# Nanobody design against a Timema galactose-binding domain

The target was a protein from Timema annotated as containing a beta-galactosidase galactose-binding domain; the sequence used may be just one domain of it.

Target sequence: MYRVTVDVSSPHDTFLDMSSWGKGNVFVNGFNVGRYFPAAGPAKTLYIPAPLLNAGTNEILVFELFTPASQLVFRETPILG

Starting nanobody (VHH): QVQLVESGGGLVQAGGSLRLSCAVSGRTFSTYGMGWFRQAPGKEREFVAGISRNGRMTYVADSAKGRFTISRDNAKNSVYLQMDSLKPEDTALYYCAAVDSSEYVLAFSESLFDYWGQGTQVTVSS

The two are predicted to dock like this:
Amino acid sequence: MYRVTVDVSSPHDTFLDMSSWGKGNVFVNGFNVGRYFPAAGPAKTLYIPAPLLNAGTNEILVFELFTPASQLVFRETPILG
Amino acid sequence: QVQLVESGGGLVQAGGSLRLSCAVSGRTFSTYGMGWFRQAPGKEREFVAGISRNGRMTYVADSAKGRFTISRDNAKNSVYLQMDSLKPEDTALYYCAAVDSSEYVLAFSESLFDYWGQGTQVTVSS
Repeated sequence: MYRVTVDVSSPHDTFLDMSSWGKGNVFVNGFNVGRYFPAAGPAKTLYIPAPLLNAGTNEILVFELFTPASQLVFRETPILG
Repeated sequence: QVQLVESGGGLVQAGGSLRLSCAVSGRTFSTYGMGWFRQAPGKEREFVAGISRNGRMTYVADSAKGRFTISRDNAKNSVYLQMDSLKPEDTALYYCAAVDSSEYVLAFSESLFDYWGQGTQVTVSS
């Protein structure tokens, strides 16, 4: 389990770039935002709608089954392909 | 080319505060995500704090969480690191870095950063 805390001044829709991760699930502030498996599909990001984010501190939990990455990257757009 | 110049380092007693500044030359500062890294003697350079290009998301490494705050002023082409409650273990050369990607909101791996400053020394005495 990997825990990251990020501060967001004004919540907005964003995407977690999981392209460097193996396979697992991500939780944002306790809500399961989905399963990632970038090697298997065209989608390499997980969508985080603005209502799941707090203004201020947010907790991201990554439950990785294979090989964890050394970084967590947020993007303004999804990665498809 | 993009140049980054850090300032504000110095000698401070434990428990004290410093504010580091990084002035960024160039016309597209607002398209850069920015980060602070540090390197203590004999150690690898480590991520300290990062801020998205629009300033809406920040991340501070666990070792500095609650004590350091990153901010930016796009009108002044500058990024800042406010360092409070300093400890001797914070002693290091602090680097400002930039990533030129409109798609990266927040990154903390040094391999993603394209441009680096020369560093400013912070020394915290007990």

The site lay mainly along two stretches of the target, Tyr2 to Thr14 and Ala69 to Glu76, with strands including Val4–Val8 and Gln71–Arg75. Numbering runs sequentially along each chain and follows no antibody scheme.

All structures and changes in binding were computed, and none was checked by experiment. Each round made replacements in the nanobody's best version so far, called the template, and was compared with it.

## Round 1: Phe108→Ile and Ser109→Leu

Predicted affinity fell with Phe108→Ile and Ser109→Leu, both in CDR3, so the starting design remained the template. Phe108 had rested against the target's Ser70, Gln71 and Leu72, and Ser109 against Gln71. The variant could not be placed reliably, leaving no new contacts to interpret and no way to separate the replacements.

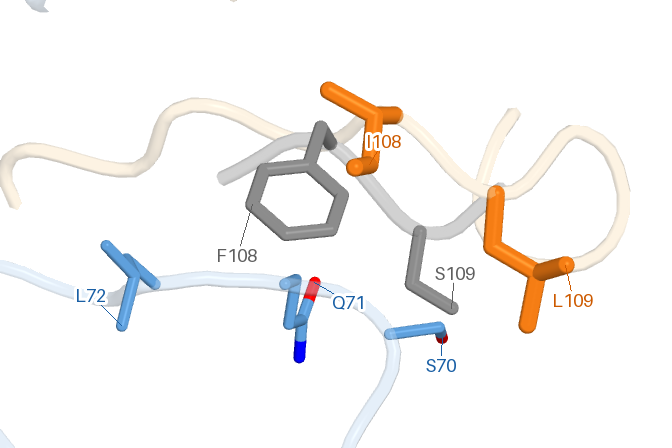
Phe108→Ile and Ser109→Leu near target Ser70, Gln71 and Leu72, with old side chains gray, new ones orange and target residues blue. Each close-up shows one of several predicted models, with close polar atoms joined by dashes; the text counts only contacts that most of the models share.

## Round 2: Phe108→Leu

With Phe108→Leu alone, predicted affinity rose, and this became the template. Leucine gave up the ring's packing on the target's Ser70 and Gln71, kept Leu72 and added a backbone-to-backbone hydrogen bond with it. The smaller hydrophobic side chain may have let CDR3 settle against the strand, outweighing a hydrogen bond lost between binder Arg56 and target His12.

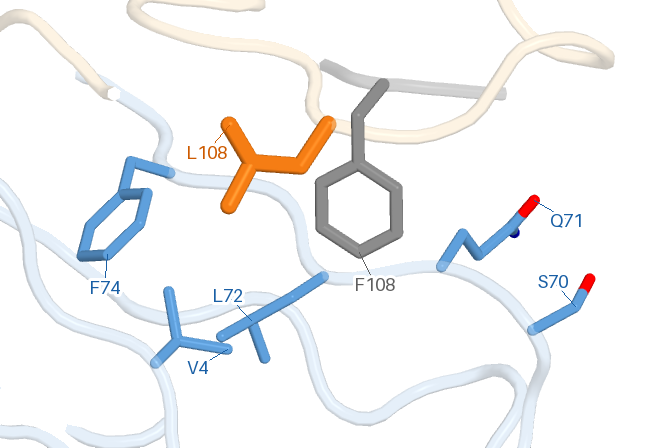
Phe108→Leu with target Val4, Ser70, Gln71, Leu72 and Phe74.

## Round 3: Leu112→Ser

Leu112→Ser, later in CDR3, lowered predicted affinity and was dropped. Packing against the target's Gln71 gave way to hydrogen bonding with Ser70. Elsewhere, binder Tyr59 gained contact with target Thr5, while binder Arg53 lost its salt bridge to target Glu76. Hydrogen bonds that compete with water may have been poor compensation for a large nonpolar side chain.

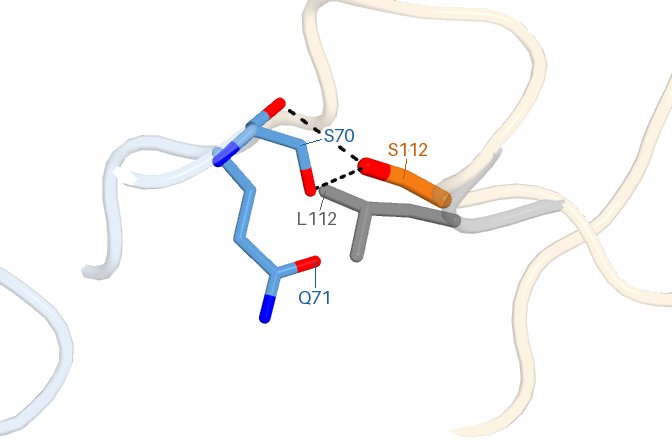
Leu112→Ser beside target Ser70 and Gln71, with the old binder laid onto the new pose.

## Round 4: Ser109→Arg

After Ser109→Arg in CDR3, predicted affinity fell and the template stayed as it was. Serine had sat against the target's Gln71; arginine instead reached out to hydrogen-bond with Ser20, while binder Leu108 picked up Gln71. Restraining a long, charged side chain without a salt bridge may have cost more than it returned.

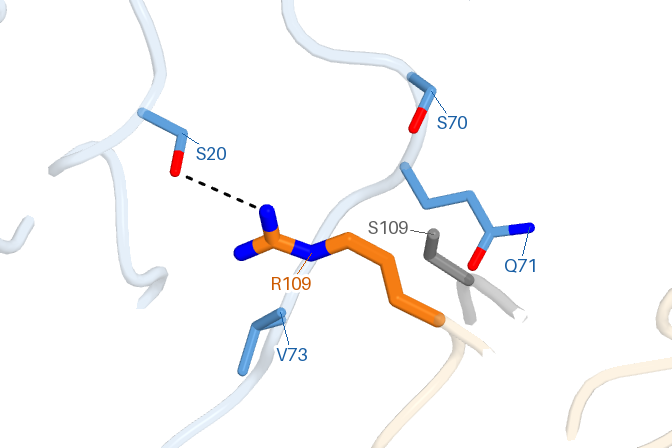
Ser109→Arg with target Ser20, Ser70, Gln71 and Val73.

## Round 5: Leu106→Asn

Leu106→Asn brought a large fall in predicted affinity and was discarded. In the template, this CDR3 leucine packed against the target's Phe74 and hydrogen-bonded to it backbone to backbone. No dependable pose emerged with asparagine. A polar amide probably made a poor partner for the aromatic surface.

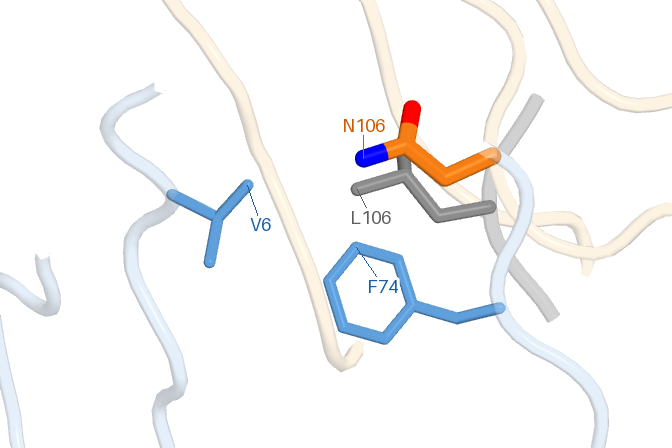
Leu106→Asn near target Val6 and Phe74.

## Round 6: Leu106→Arg

With Leu106→Arg, predicted affinity fell sharply, so leucine stayed. Again, no trustworthy complex took the place of leucine's contacts with the target's Phe74. Arginine has a long aliphatic stem, but its charged tip was probably costly to bury on this hydrophobic patch.

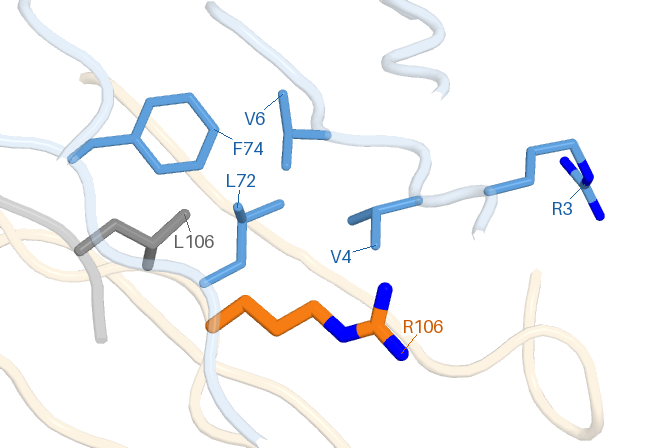
Leu106→Arg laid onto the earlier design's pose, with target Arg3, Val4, Val6, Leu72 and Phe74.

## Round 7: Leu106→Met

Leu106→Met left predicted affinity about level and was not adopted. Methionine preserved the backbone bond with the target's Phe74, while its side chain packed on Val6 instead of Phe74. Together with the asparagine and arginine results, this suggested that being nonpolar mattered more here than exact shape.

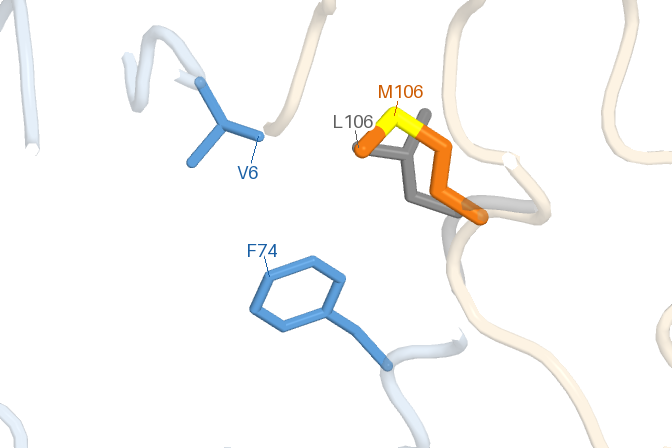
Leu106→Met beside target Val6 and Phe74.

## Round 8: Ser102→Pro

Predicted affinity rose with Ser102→Pro in CDR3, which was carried forward. Both residues only grazed the target's Glu76. The gains came further along the loop: binder Leu108 now packed on target Val4 and Phe74, and binder Ser109 hydrogen-bonded to the backbone of target Leu72. Proline restricts backbone motion, so it may have helped by shaping the loop.

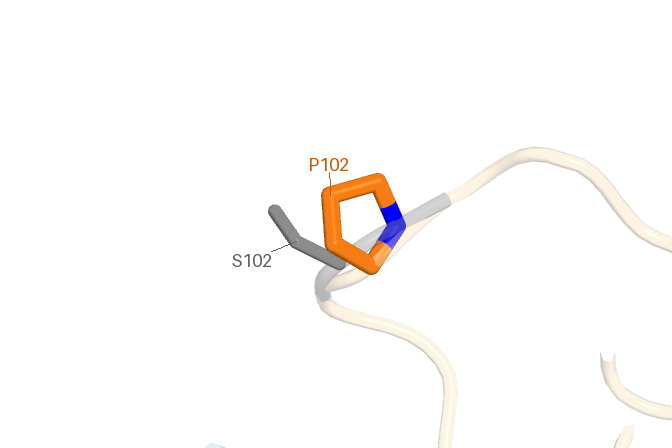
Ser102→Pro, with no target residue close enough to be drawn.

## Round 9: Tyr104→His and Leu106→Ile

The CDR3 pair Tyr104→His and Leu106→Ile sent predicted affinity steeply down and was rejected. Tyr104 had covered the target's Val73 and Arg75, while Leu106 lay on Val6 and Phe74 and bonded to the Phe74 backbone. The variant's pose was too uncertain to read. Histidine offers less nonpolar surface and isoleucine branches nearer the backbone, but neither could be blamed individually.

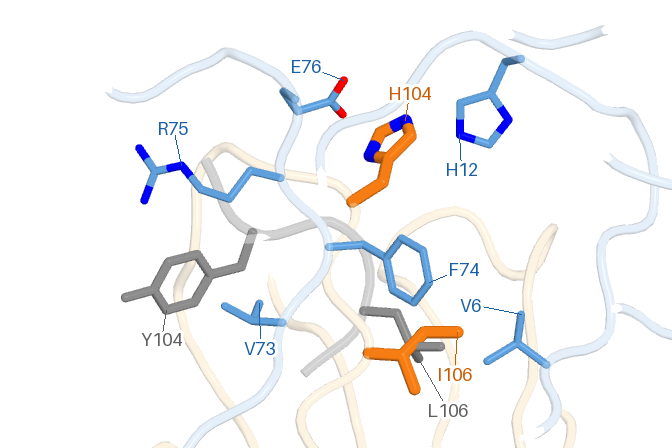
Tyr104→His and Leu106→Ile laid onto the earlier design's pose, with target Val6, His12 and Val73 to Glu76.

## Round 10: Leu108→Phe

Leu108→Phe restored the original CDR3 residue, and predicted affinity fell a long way; the template kept leucine. The ring touched the target's Val4, Ser70, Gln71 and Leu72, but leucine's packing on Val6 and Phe74 and its backbone bond with Leu72 disappeared. Binder Ser109, Ser111 and Leu112 also lost contacts along that strand. As in round 2, leucine seemed to seat the loop better.

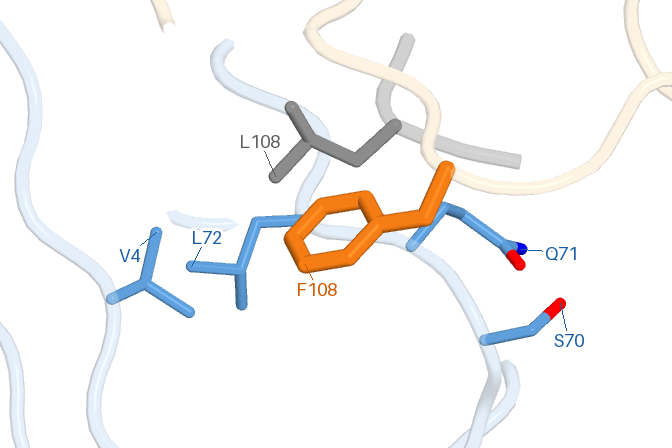
Leu108→Phe with target Val4, Ser70, Gln71 and Leu72, the old binder laid onto the new pose.

## Round 11: Val105→Thr, Leu108→Phe and Phe113→Tyr

Combining Val105→Thr, Leu108→Phe and Phe113→Tyr in CDR3 lowered predicted affinity, and none was kept. Threonine preserved valine's contacts with the target's Phe74, Arg75 and Glu76 and added a hydrogen bond to the Phe74 backbone. Position 113 made no stable contact either way.

Phe108 retained the backbone bond with target Leu72 this time, so the ring did not forbid it. However, binder positions 106 and 108 both lost target Val6, and Ser109 lost its bond to Leu72. The fall was milder than with Phe108 alone, suggesting some compensation from one or both companions.

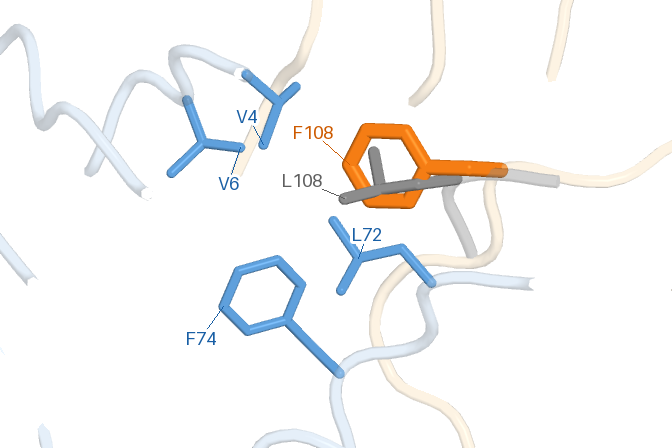
Leu108→Phe with target Val4, Val6, Leu72 and Phe74.

## Round 12: Pro102→Ala, Tyr104→Met and Ser109→Gly

Predicted affinity rose when Pro102→Ala, Tyr104→Met and Ser109→Gly were made together in CDR3, giving a new template. The pose shifted. Met104 left tyrosine's place on the target's Val73 and Arg75 and took over Val105's packing and backbone bond with Phe74. Gly109 bonded to the backbone of target Ser70, whereas serine had contacted Gln71 and Leu72. Ala102, like proline, only brushed the target.

Binder Ser101 gained a bond to target Arg75, Glu103 traded its backbone bond with target Glu76 for a bond to His12, and Met57 reached target Val6. In effect, CDR3 slid along the strand, bringing Leu106 opposite target Leu72 and Leu108 opposite Ser70. Greater flexibility may have allowed this, but no replacement was isolated.

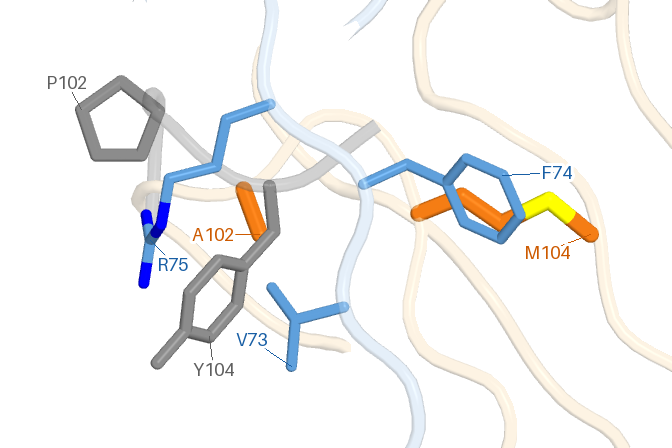
Tyr104→Met and Pro102→Ala with target Val73, Phe74 and Arg75, the old binder laid onto the new pose.

## Round 13: Met57→Val

Met57→Val in CDR2 made predicted affinity fall, so methionine was retained. It had spanned the target's Val6, Val8, His12 and Phe74, whereas valine reached only Val6 and Val8. Binder Tyr59 gained contact with target Val6, apparently too little to compensate. Reach seemed to matter here as well as hydrophobicity.

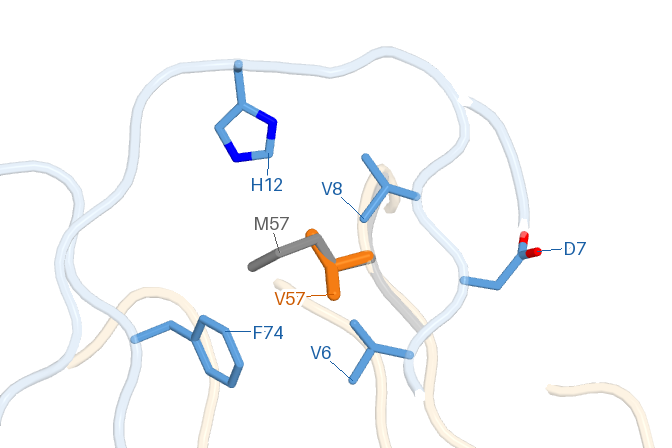
Met57→Val with target Val6, Asp7, Val8, His12 and Phe74.

## Round 14: Leu112→Phe

Predicted affinity held roughly steady with Leu112→Phe in CDR3, and the template was unchanged. Leucine's packing on the target's Gln71 was exchanged for a hydrogen bond from the binder backbone to that residue. Given the serine result, a bulky nonpolar residue may suit this position, although the contacts did not show why.

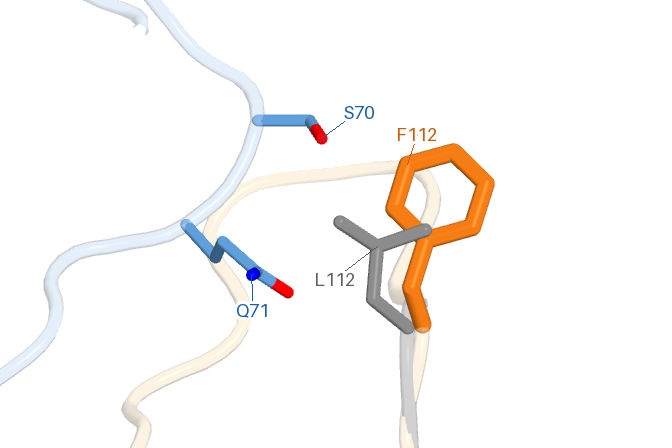
Leu112→Phe beside target Ser70 and Gln71.

## Round 15: Arg56→Asn, Leu106→Gln and Glu110→Leu

Arg56→Asn in CDR2, with Leu106→Gln and Glu110→Leu in CDR3, produced a large fall in predicted affinity and was set aside. Asn56 kept the backbone bonds with the target's Ser9 and traded packing on His12 for hydrogen bonds to Ser9, Ser10 and His12. Leu110 lost the backbone bond that glutamate had made to target Ser70.

Gln106 still touched target Val4 and Phe74, held the Leu72 backbone bond and added a bond to the Thr5 backbone, but no longer packed on Leu72. A polar group on this patch echoed rounds 5 and 6, though the pose differed and any of the replacements could have contributed.

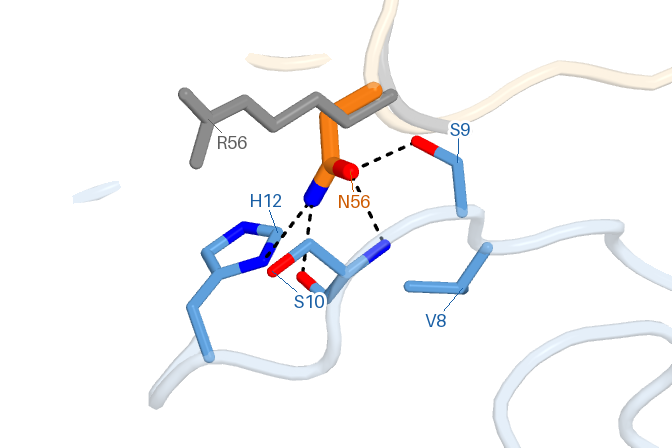
Arg56→Asn with target Val8, Ser9, Ser10 and His12.

## Round 16: Tyr59→Ala, Met104→Tyr and Leu108→Gly

Predicted affinity fell heavily with Tyr59→Ala in CDR2 plus Met104→Tyr and Leu108→Gly in CDR3, so the template stood. Position 59 made only glancing contact before and after. Tyr104 packed on the target's Phe74 but lacked methionine's backbone bond. Gly108 gave up leucine's packing on target Trp21, Ser70 and Gln71 and its backbone bond with Ser70.

Binder Ser101 also lost its bond to target Arg75, and Glu103 its bonds to His12 and Thr14. The loop appeared to loosen along its length, with no single cause identifiable.

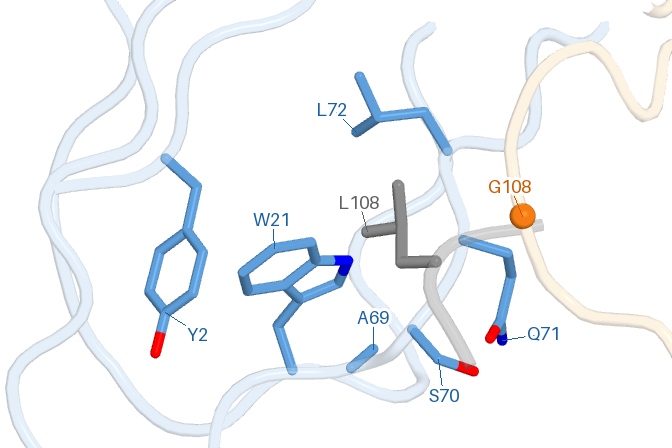
Leu108→Gly with target Tyr2, Trp21 and Ala69 to Leu72.

## Round 17: Ser101→Gly and Leu106→Ile

With Ser101→Gly and Leu106→Ile in CDR3, predicted affinity rose, and both entered the template. Gly101 kept the backbone hydrogen bond to the target's Arg75. Ile106 kept the packing on target Val4 and Phe74 and the backbone bond with Leu72, but lost side-chain contact with Leu72.

The contacts did not explain the gain. Glycine may have eased a turn, or isoleucine may have favored a strand-like backbone. Round 9 had also included Ile106, but with a different partner replacement and before the loop shifted.

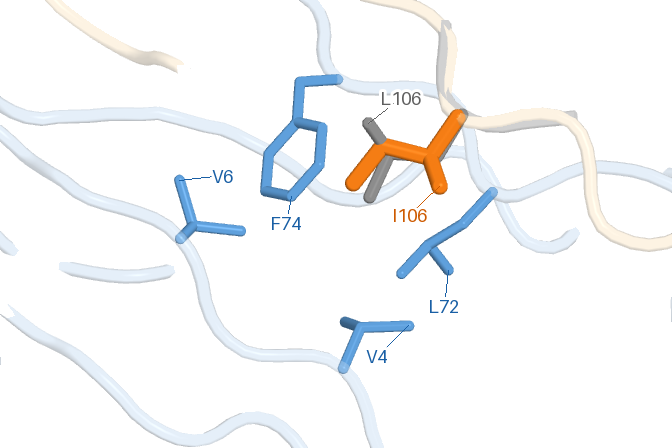
Leu106→Ile with target Val4, Val6, Leu72 and Phe74.

## Round 18: Ile106→Val

Ile106→Val made little difference to predicted affinity, and isoleucine stayed. The shorter CDR3 side chain lost the target's Phe74 but retained Val4 and the backbone bond with Leu72. Both residues are nonpolar and beta-branched, which may have mattered more than the extra reach.

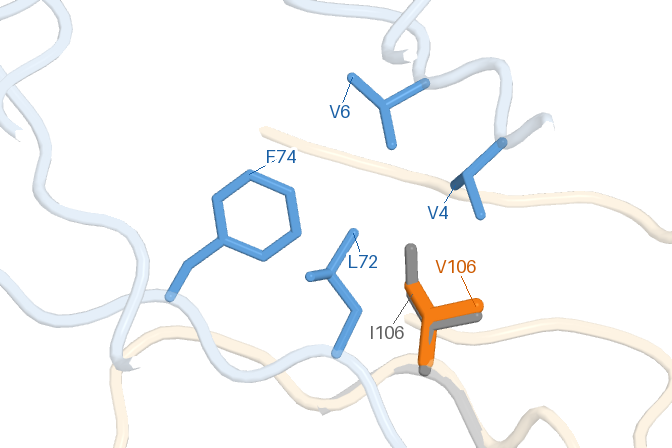
Ile106→Val with target Val4, Val6, Leu72 and Phe74.

## The final design and what this target wants

The best design came from round 17. It had a confidently modelled interface and far higher predicted affinity than the start, from which it differed by Ser101→Gly, Ser102→Ala, Tyr104→Met, Leu106→Ile, Phe108→Leu and Ser109→Gly.

Final sequence: QVQLVESGGGLVQAGGSLRLSCAVSGRTFSTYGMGWFRQAPGKEREFVAGISRNGRMTYVADSAKGRFTISRDNAKNSVYLQMDSLKPEDTALYYCAAVDGAEMVIALGESLFDYWGQGTQVTVSS

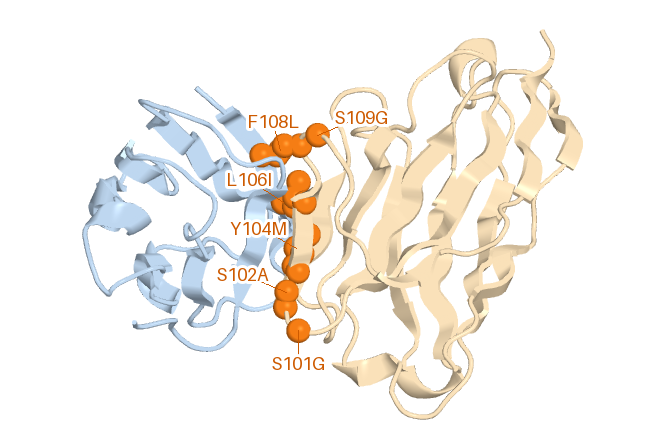
The whole final complex, with the target pale blue, the binder pale orange and side chains that differ from the start as orange spheres.

The predictions favored a CDR3 running along the target's Ser70–Arg75 stretch, held by backbone hydrogen bonds and nonpolar packing. Binder Met104 paired with target Phe74, Ile106 with Leu72, and Leu108 and Gly109 with Ser70. Position 106 did best with a hydrophobic residue: isoleucine or valine in the final pose, leucine or methionine in the earlier one. Leucine was preferred at 108, and leucine or phenylalanine at 112. Small residues at 101, 102 and 109 and methionine at 104 were favored only as parts of combinations.

In CDR2, the models favored a long nonpolar residue at 57, reaching the target's Val6, Val8, His12 and Phe74. Binder Arg56 and Thr58 bonded through their backbones to target Ser9 and Asp7. Binder Arg53 formed a salt bridge with target Glu76, and framework Lys65 hydrogen-bonded to target Thr5, though neither was varied.

The predictions argued against polar or charged residues at binder position 106, phenylalanine at 108, arginine at 109, serine at 112 and valine at 57. Extra side-chain hydrogen bonds repeatedly failed to raise predicted affinity when they came at the expense of packing.